# Antibody variants against a bacterial Rrf2 family transcriptional regulator

An arginine projecting from a helix marks this site on a bacterial Rrf2 family transcriptional regulator, and both chains of the starting antibody Fv reach it. The structures and binding effects described here are model predictions, not experimental findings.

Target sequence: MKVSTRAEYGLRALMDLASHYGEGPVQSHDIAVRQGLPEPYLNQLMTSLRRAGLVTSKRGPTGGHVLSRAPEAIMLREAFDVLEGPAAPWWCVETDDPECIYAAGCGLRPIWQAINQAVERVLGETSLADIARVRQPAARM

Starting Fv sequence: VH: QITLKESGPTLVKPTQTLTLTCTFSGFSLSTSGMGVSWIRQPPGKALEWLALIYSFYTKRNNPSLKSRLTVTKDTSKNQVVLTMTNMDPVDTATYYCARLHIDWPLDYWGQGTLVTVSS VL: DIQMTQSPSSLSTSVGDRVTITCRASQGIDNDLAWYQQKPGKAPKLLIYEASKLQSGVASRFSGSGSGTDFTFTISSLQPEDVATYFCQQDFDVHTTFGQGTKLEIK

Predicted structure:
């Protein structure tokens, strides 16, 4: 199972916002520096996060980004939905993909389904607050 | 061929609850970034966004109407349902559902349904 | 909410003329602006997205420009079938908002 660059960078941005929740708006530049993200790409991710209502943003010298809800109320399932499609790399688990020559009678399908269900459970039960509570070292990147 | 169609009552009495169903084809709410939005247009006035629902866990309501609106989906039926409580004559409008995508604005709209709230 | 103000509210001009409609946002919205055409009794039709990108299947006489707070929609040579109301929409924020519209008529 692979997490896309979009999902990884988007989750890092959300984690940074969660860690600063309640401290006022956070500027894209500051997120980019702290998380080691390309700022132009971060700005594209912020557009998607705003349209999904995960982030509220304002322009101007006192502007920036904030989470639209408390970090405890935002589950990873919701973040992945915005940032990445089906989380599983095994297409035949989610749909009867006509390109899968083994779809009928695939002996591995029940195993992939169990793995996918475990992934979905973790995503549905883990909040942004849970990942933000793991304090990141001050070490340089 | 992406299509959306609104269905429900066209006449509602004040204080009643309006329930509208959007039935669509040509896309699925299981697709990443896909959603459905509800918009209304009072006669001769600007369009007003009401609510949206993205794929699995994301839905949002216009804050000015928040307590009155509920949006739900039935992915297996390709349907999204809007419920609006305590209807008033000022809520008379054409109600639209439209396809929403995180990377595009509302690109496909239903034909709309005029809902009249008679006093 | 982000308010969208269009100008003019109505416009009457001749076939073949160049038409210009403006839209102003109450705060910066980058290029997250769309233009729609709406004929009476019909649903809006998307023409322009991301301020300047032409939707598939839309005639090339329609164009858009601008960024930040000030946006312009242009019809290079008005055709009879272009009689409609035109409006802008910001999708910078989840609370999308629409301009009040510009009614376009032919003299």
């Amino acid at each position: 199972m692979k997490v896309s660059t979009r999902a990884e960078y988007g989750l890092r941005a959300l984690m940074d916002l969660a860690s600063h929740y309640g401290e006022g708006p956070v500027q894209s530049h500051d997120i980019a520096v702290r998380q080691g993200l390309p700022e132009p790409y971060l700005n594209q991710l912020m557009t998607s996060l705003r349209r999904a209502g995960l982030v509220t943003s304002k322009r101007g010298p006192t502007g920036g980004h904030v989470l639209s809800r408390a970090p405890e109320a935002i589950m990873l399932r919701e973040a992945f939905d915005v940032l990445e499609g089906p989380a599983a790399p095994w297409w035949c688990v989610e749909t009867d993909d006509p390109e899968c020559i083994y779809a009928a009678g695939c002996g591995l399908r029940p195993i992939w389904q169990a793995i996918n269900q475990a992934v979905e459970r973790v995503l549905g039960e883990t909040s942004l607050a849970d990942i933000a509570r793991v304090r990141q070292p001050a070490a340089r990147m | 061929q992406i299509t959306l169609k609104e269905s429900g009552p066209t006449l509602v009495k004040p204080t009643q609850t309006l329930t509208l169903t959007c039935t669509f084809s040509g896309f699925s709410l299981s697709t990443s970034g896909m959603g459905v939005s509800w918009i209304r247009q009072p006669p001769g006035k600007a369009l007003e966004w009401l609510a949206l629902i993205y794929s699995f866990y994301t839905k949002r309501n216009n804050p000015s109407l928040k307590s009155r609106l509920t949006v739900t989906k039935d992915t297996s039926k390709n349907q999204v349902v809007l419920t609006m409580t305590n209807m008033d004559p000022v809520d008379t409008a054409t109600y639209y559902c439209a396809r929403l995508h995180i990377d595009w604005p509302l690109d496909y709209w239903g034909q709309g349904t005029l809902v009249t709230v008679s006093s | 909410d982000i308010q969208m103000t269009q100008s003019p509210s109505s416009l009457s001009t001749s076939v073949g003329d160049r038409v210009t409609i403006t839209c102003r946002a109450s705060q910066g919205i980058d290029n997250d602006l769309a233009w729609y055409q709406q004929k009476p009794g019909k649903a809006p039709k998307l023409l322009i997205y991301e301020a300047s990108k032409l939707q598939s299947g839309v005639a090339s006489r329609f164009s858009g420009s601008g960024s930040g707070t000030d946006f312009t929609f242009t019809i290079s040579s008005l055709q009879p079938e272009d009689v409609a109301t035109y409006f802008c929409q910001q999708d910078f924020d989840v609370h999308t908002t629409f301009g009040q519209g510009t009614k376009l008529e032919i003299k």

Numbering runs sequentially along each chain and follows no antibody scheme. The central arginine is target Arg51, which forms a basic patch with Arg50 and Arg59 opposite the light chain. Heavy-chain CDR-H2 faces the target's acidic Glu78 and Asp81.

Step 1. Heavy-chain Ile102 to Trp, with light-chain Gly28 to Glu and Asp32 to Asn, is predicted to be deleterious. In the start, the CDR-H3 isoleucine rests against target Ser48, Arg51 and Ala52, the aspartate pairs with Arg50 and Arg51, and the glycine only grazes Arg59. The variant cannot be placed reliably, so crowding and lost charge pairing are only possible causes.

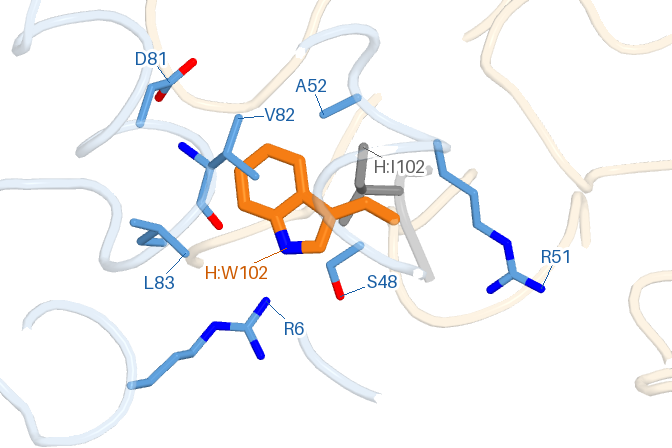
Heavy-chain Ile102 to Trp, with the old side chain gray, the new one orange, and target residues including Ser48, Arg51 and Ala52 blue. Dashes in these pictures mark polar contacts in a single prediction; the discussion ignores those that don't recur across predictions.

Step 2. With heavy-chain Tyr54 to Met and Arg60 to Tyr, plus light-chain Asp91 to Trp and Phe92 to Tyr, predicted affinity falls. The original residues all hydrogen-bond to the target's Arg50–Gly53 stretch, and the edits remove the charges that pair with target Glu78 and Arg51. The new geometry is uncertain, and no single edit can be blamed.

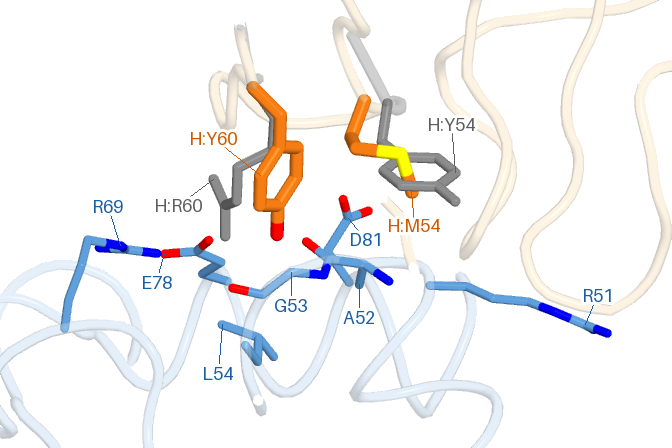
Heavy-chain Arg60 to Tyr and Tyr54 to Met, laid onto the earlier pose beside target Arg51, Ala52 and Glu78.

Step 3. Light-chain Phe92 to Leu has a negative predicted effect. This CDR-L3 phenylalanine lies against target Arg50 and hydrogen-bonds to it through the backbone. Leucine yields no dependable structure, but a flat phenyl ring plausibly suits the arginine better than a branched side chain does.

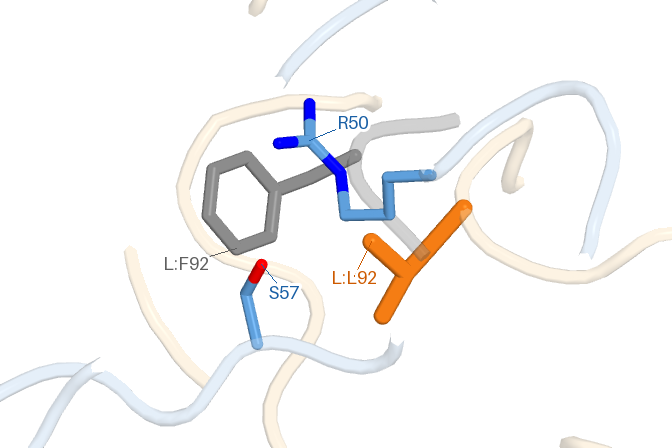
Light-chain Phe92 to Leu beside target Arg50 and Ser57.

Step 4. Light-chain Asp30 to Tyr lowers predicted affinity, leaving the start as the running best. The CDR-L1 aspartate forms a salt bridge with target Arg59, which neutral tyrosine cannot do. That loss is a likely cause, although the variant's placement is unresolved.

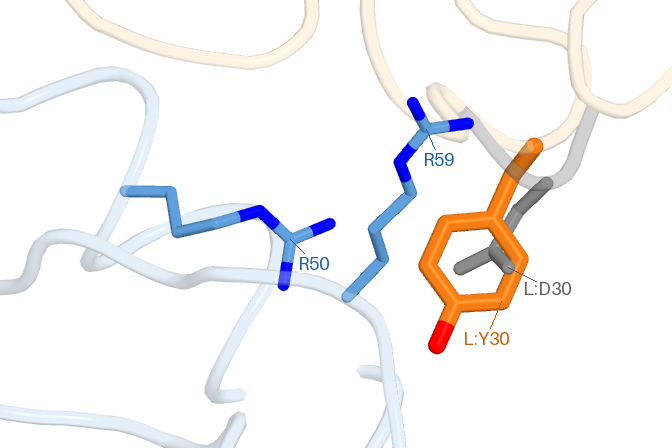
Light-chain Asp30 to Tyr near target Arg50 and Arg59.

Step 5. Heavy-chain Ser55 to Arg is predicted to be beneficial and is carried forward. The CDR-H2 serine hydrogen-bonds to target Asp81; arginine bonds to that residue through its backbone and reaches target Glu94 for a salt bridge. Neighbouring heavy-chain Phe56 gains contacts with target Phe80 and Asp81, while some contacts around target Arg51–Gly53 drop away. A long, positive side chain appears to suit this acidic flank.

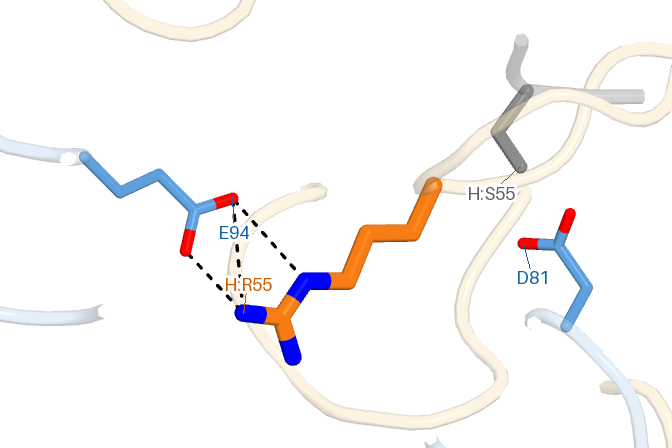
Heavy-chain Ser55 to Arg with target Asp81 and Glu94.

Step 6. Heavy-chain Gly33 to Arg, Tyr54 to Leu and Ile102 to Leu come with light-chain Asp30 to Glu, and predicted affinity rises. All four enter the running best. The new CDR-H1 arginine meets target Arg6 and Val82, despite sharing the former's charge. Heavy-chain Leu54 stays against target Asp81, and heavy-chain Leu102 keeps the isoleucine's contacts while restoring a backbone hydrogen bond to target Arg51. The glutamate shifts its salt bridge from target Arg59 to Arg50. The gain belongs to the set as a whole.

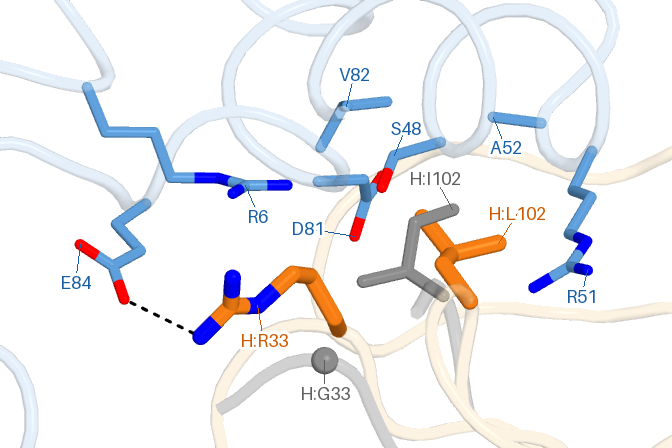
Heavy-chain Ile102 to Leu and Gly33 to Arg among target Arg6, Ser48, Arg51 and Val82.

Step 7. Heavy-chain Arg33 to Gly, Leu54 to Trp and Tyr57 to Gly together have a strongly negative predicted effect. The tyrosine lies along target Arg77 and hydrogen-bonds to Glu120, while the arginine covers target Arg6 and Val82. Glycines remove both side chains, and tryptophan adds bulk near target Asp81. Any of these could matter, as the resulting complex is poorly defined.

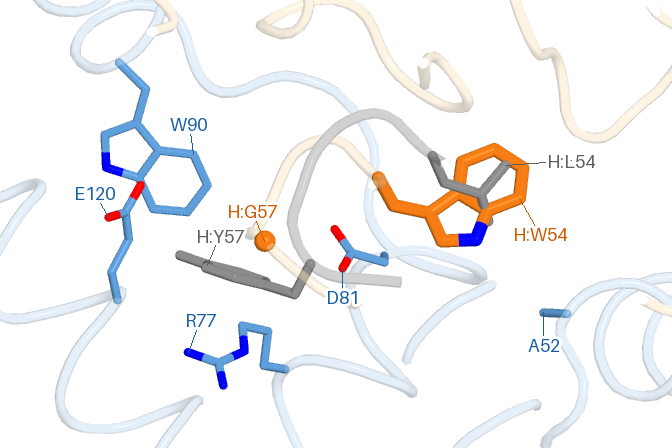
Heavy-chain Tyr57 to Gly and Leu54 to Trp near target Arg77, Asp81 and Glu120.

Step 8. Heavy-chain Leu54 to Asn makes predicted affinity fall sharply. Leucine's contact with target Asp81 hardly explains so large an effect, and the variant has no trustworthy placement. A small polar side chain may support the shape of CDR-H2 poorly.

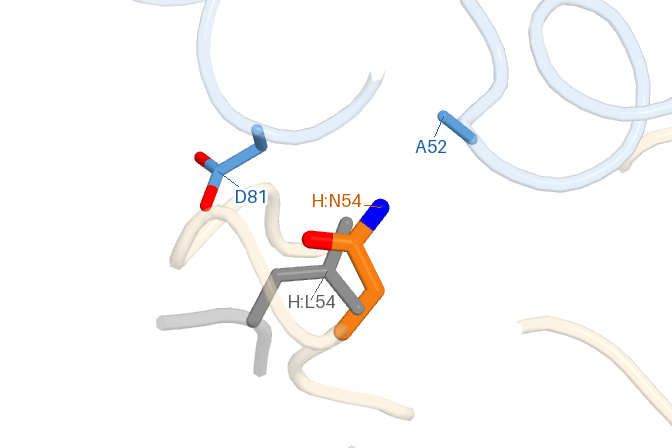
Heavy-chain Leu54 to Asn, overlaid on the earlier pose by target Ala52 and Asp81.

Step 9. Combining heavy-chain Arg33 to Gly, Tyr57 to Asp and Leu102 to Ile with light-chain Glu30 to Asp is predicted to be strongly deleterious. This undoes much of step 6 and replaces an aromatic ring with an acid near target Asp81 and Glu120. Repulsion and lost packing are plausible, but there is no reliable structure to check them against.

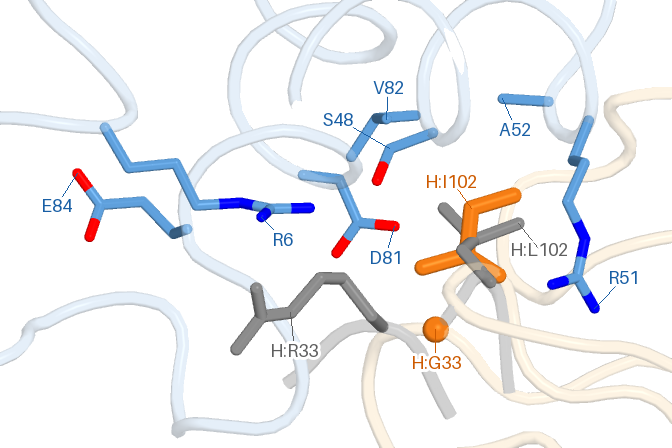
Heavy-chain Leu102 to Ile and Arg33 to Gly with target Arg6, Arg51 and Val82.

Step 10. Heavy-chain Arg60 to Ile is predicted to be neutral, and the running best keeps arginine. Isoleucine gives up a salt bridge with target Glu78 and a hydrogen bond to the Ala52 backbone, only brushing Ala52 and Gly53. It also removes a positive charge near target Arg69, which may offset those losses.

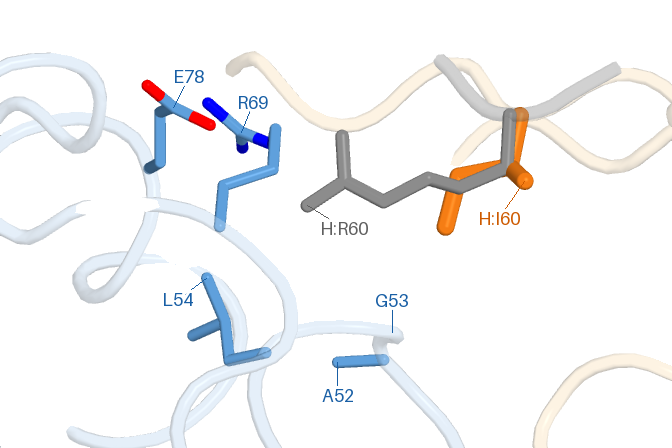
Heavy-chain Arg60 to Ile among target Ala52, Gly53, Arg69 and Glu78.

Step 11. Under heavy-chain Arg33 to Gly, Leu54 to Trp, Arg55 to Ser and Tyr57 to Gly, predicted affinity falls steeply. This repeats step 7 and also reverts the arginine whose backbone bonds to target Asp81. The new contacts are unknown, and the other three edits already give a large loss without that reversion.

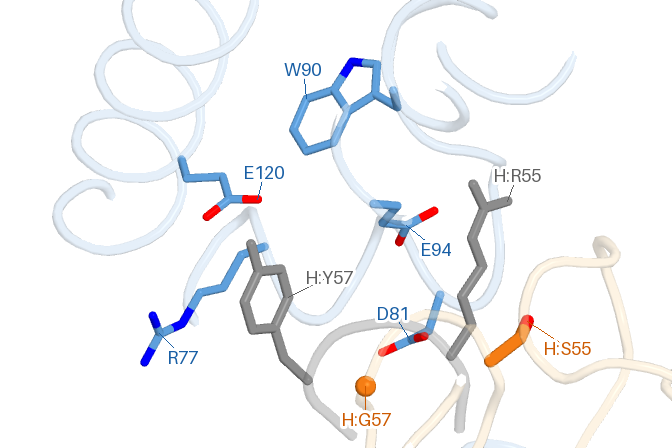
Heavy-chain Tyr57 to Gly and Arg55 to Ser, laid onto the earlier pose near target Arg77, Asp81, Glu94 and Glu120.

Step 12. For heavy-chain Phe56 to Tyr and Leu102 to Trp with light-chain Phe92 to Ser, the predicted effect is strongly negative. The Fv docks differently: the tyrosine meets target His20, Glu23 and Asp30, the tryptophan Gly24, Pro25 and Lys58, and the serine Arg59 and Gly60. Tryptophan may be too large for the space beside target Arg51, though neither this step nor step 1 isolates it.

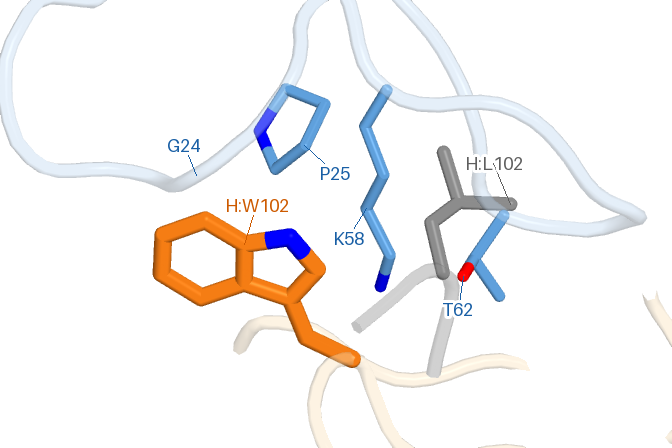
Heavy-chain Leu102 to Trp, with the old binder laid onto the new pose by target Gly24, Pro25 and Lys58.

Step 13. Heavy-chain Tyr57 to Phe, with light-chain Asp32 to Asn and Phe92 to Val, greatly lowers predicted affinity. The new phenylalanine still meets target Arg77 but lacks the hydroxyl that bonds to Glu120. Asparagine loses the salt bridges with target Arg50 and Arg51. Valine retains the backbone hydrogen bond but no longer covers target Arg50 and Ser57. Each edit removes something specific, and their shares cannot be separated.

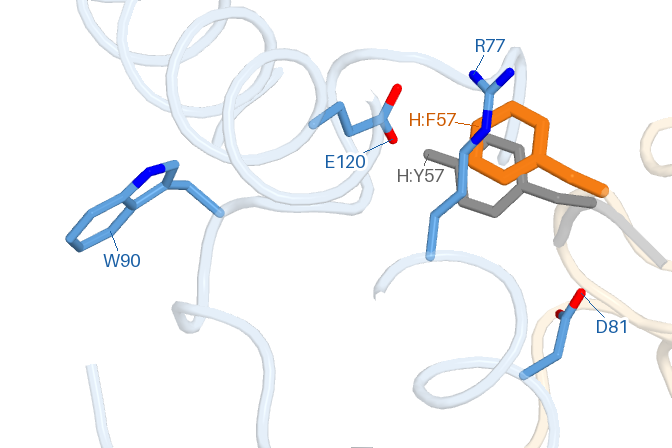
Heavy-chain Tyr57 to Phe beside target Arg77, Asp81 and Glu120.

Step 14. Heavy-chain Leu54 to Tyr and Phe56 to Glu, with light-chain Glu30 to Asp, have a positive predicted effect and form the new running best. The aspartate pairs with target Arg59 again, and heavy-chain Arg55 gains a hydrogen bond to the backbone of target Glu84. However, the tyrosine only skims target Asp81 and Val82, while the new glutamate gives up contact with target Phe80 and approaches like-charged Glu94. These contacts do not clearly explain the gain.

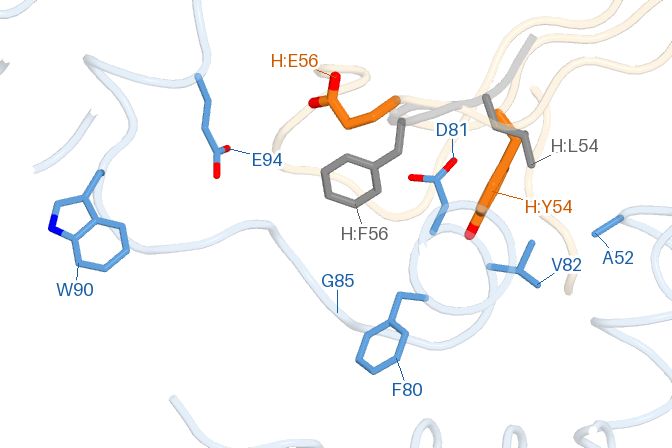
Heavy-chain Phe56 to Glu and Leu54 to Tyr near target Phe80, Asp81, Val82 and Glu94.

Step 15. Heavy-chain Arg55 to Ser and Asp103 to Gln, with light-chain Asp91 to Gln and Val94 to Tyr, are predicted to be strongly deleterious. Serine bonds to target Asp81 but no longer reaches the backbone of Glu84 and Gly85. Light-chain Gln91 loses the salt bridge with target Arg51, and the tyrosine retains only the valine's contact with target Gly53. Heavy-chain Gln103 keeps the bond to target Ser48, so the other edits seem likelier causes.

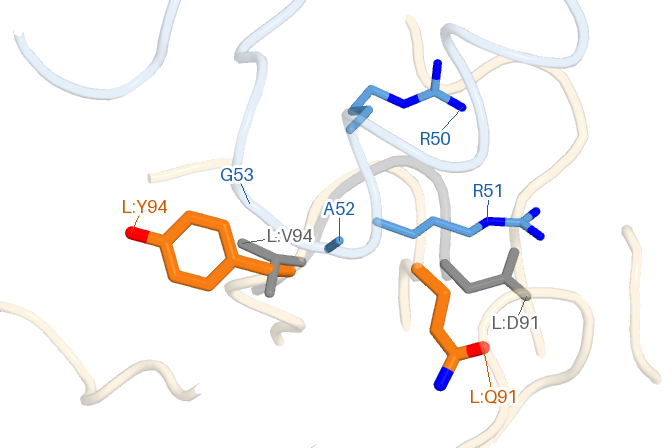
Light-chain Val94 to Tyr and Asp91 to Gln against target Arg50, Arg51, Ala52 and Gly53.

The best design overall comes from step 14, with predicted affinity far above the start. It carries heavy-chain Gly33 to Arg, Ser55 to Arg, Phe56 to Glu and Ile102 to Leu on the original light chain, and its interface is modelled with confidence.

Final Fv sequence: VH: QITLKESGPTLVKPTQTLTLTCTFSGFSLSTSRMGVSWIRQPPGKALEWLALIYREYTKRNNPSLKSRLTVTKDTSKNQVVLTMTNMDPVDTATYYCARLHLDWPLDYWGQGTLVTVSS VL: DIQMTQSPSSLSTSVGDRVTITCRASQGIDNDLAWYQQKPGKAPKLLIYEASKLQSGVASRFSGSGSGTDFTFTISSLQPEDVATYFCQQDFDVHTTFGQGTKLEIK

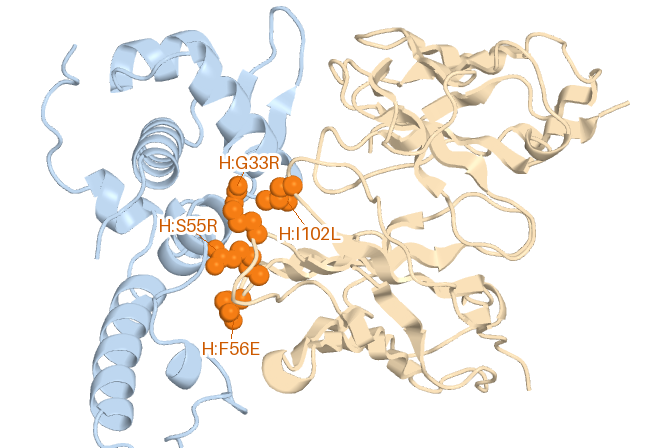
The whole final complex, with the target pale blue, the binder pale orange, and side chains that differ from the start as orange spheres.

Against the target's basic patch, the predictions favor acids at light-chain positions 30, 32 and 91, and phenylalanine at light-chain 92 over target Arg50. Aliphatic heavy-chain Leu102 and light-chain Val94 complete the surroundings of target Arg51. Of these positions, only 30 and 92 are tested alone.

Around target Asp81, they favor a CDR-H2 with arginine at heavy-chain 55 and tyrosine or leucine at 54. Tyrosine at heavy-chain 57 and arginine at heavy-chain 33 extend the interface, on evidence from combined edits, while the salt bridge at heavy-chain 60 appears dispensable. The predictions argue against asparagine at heavy-chain 54, neutralizing the light-chain acids and trimming the aromatic side chains at heavy-chain 57 or light-chain 92. More tentatively, they disfavor tryptophan at heavy-chain 54 or 102.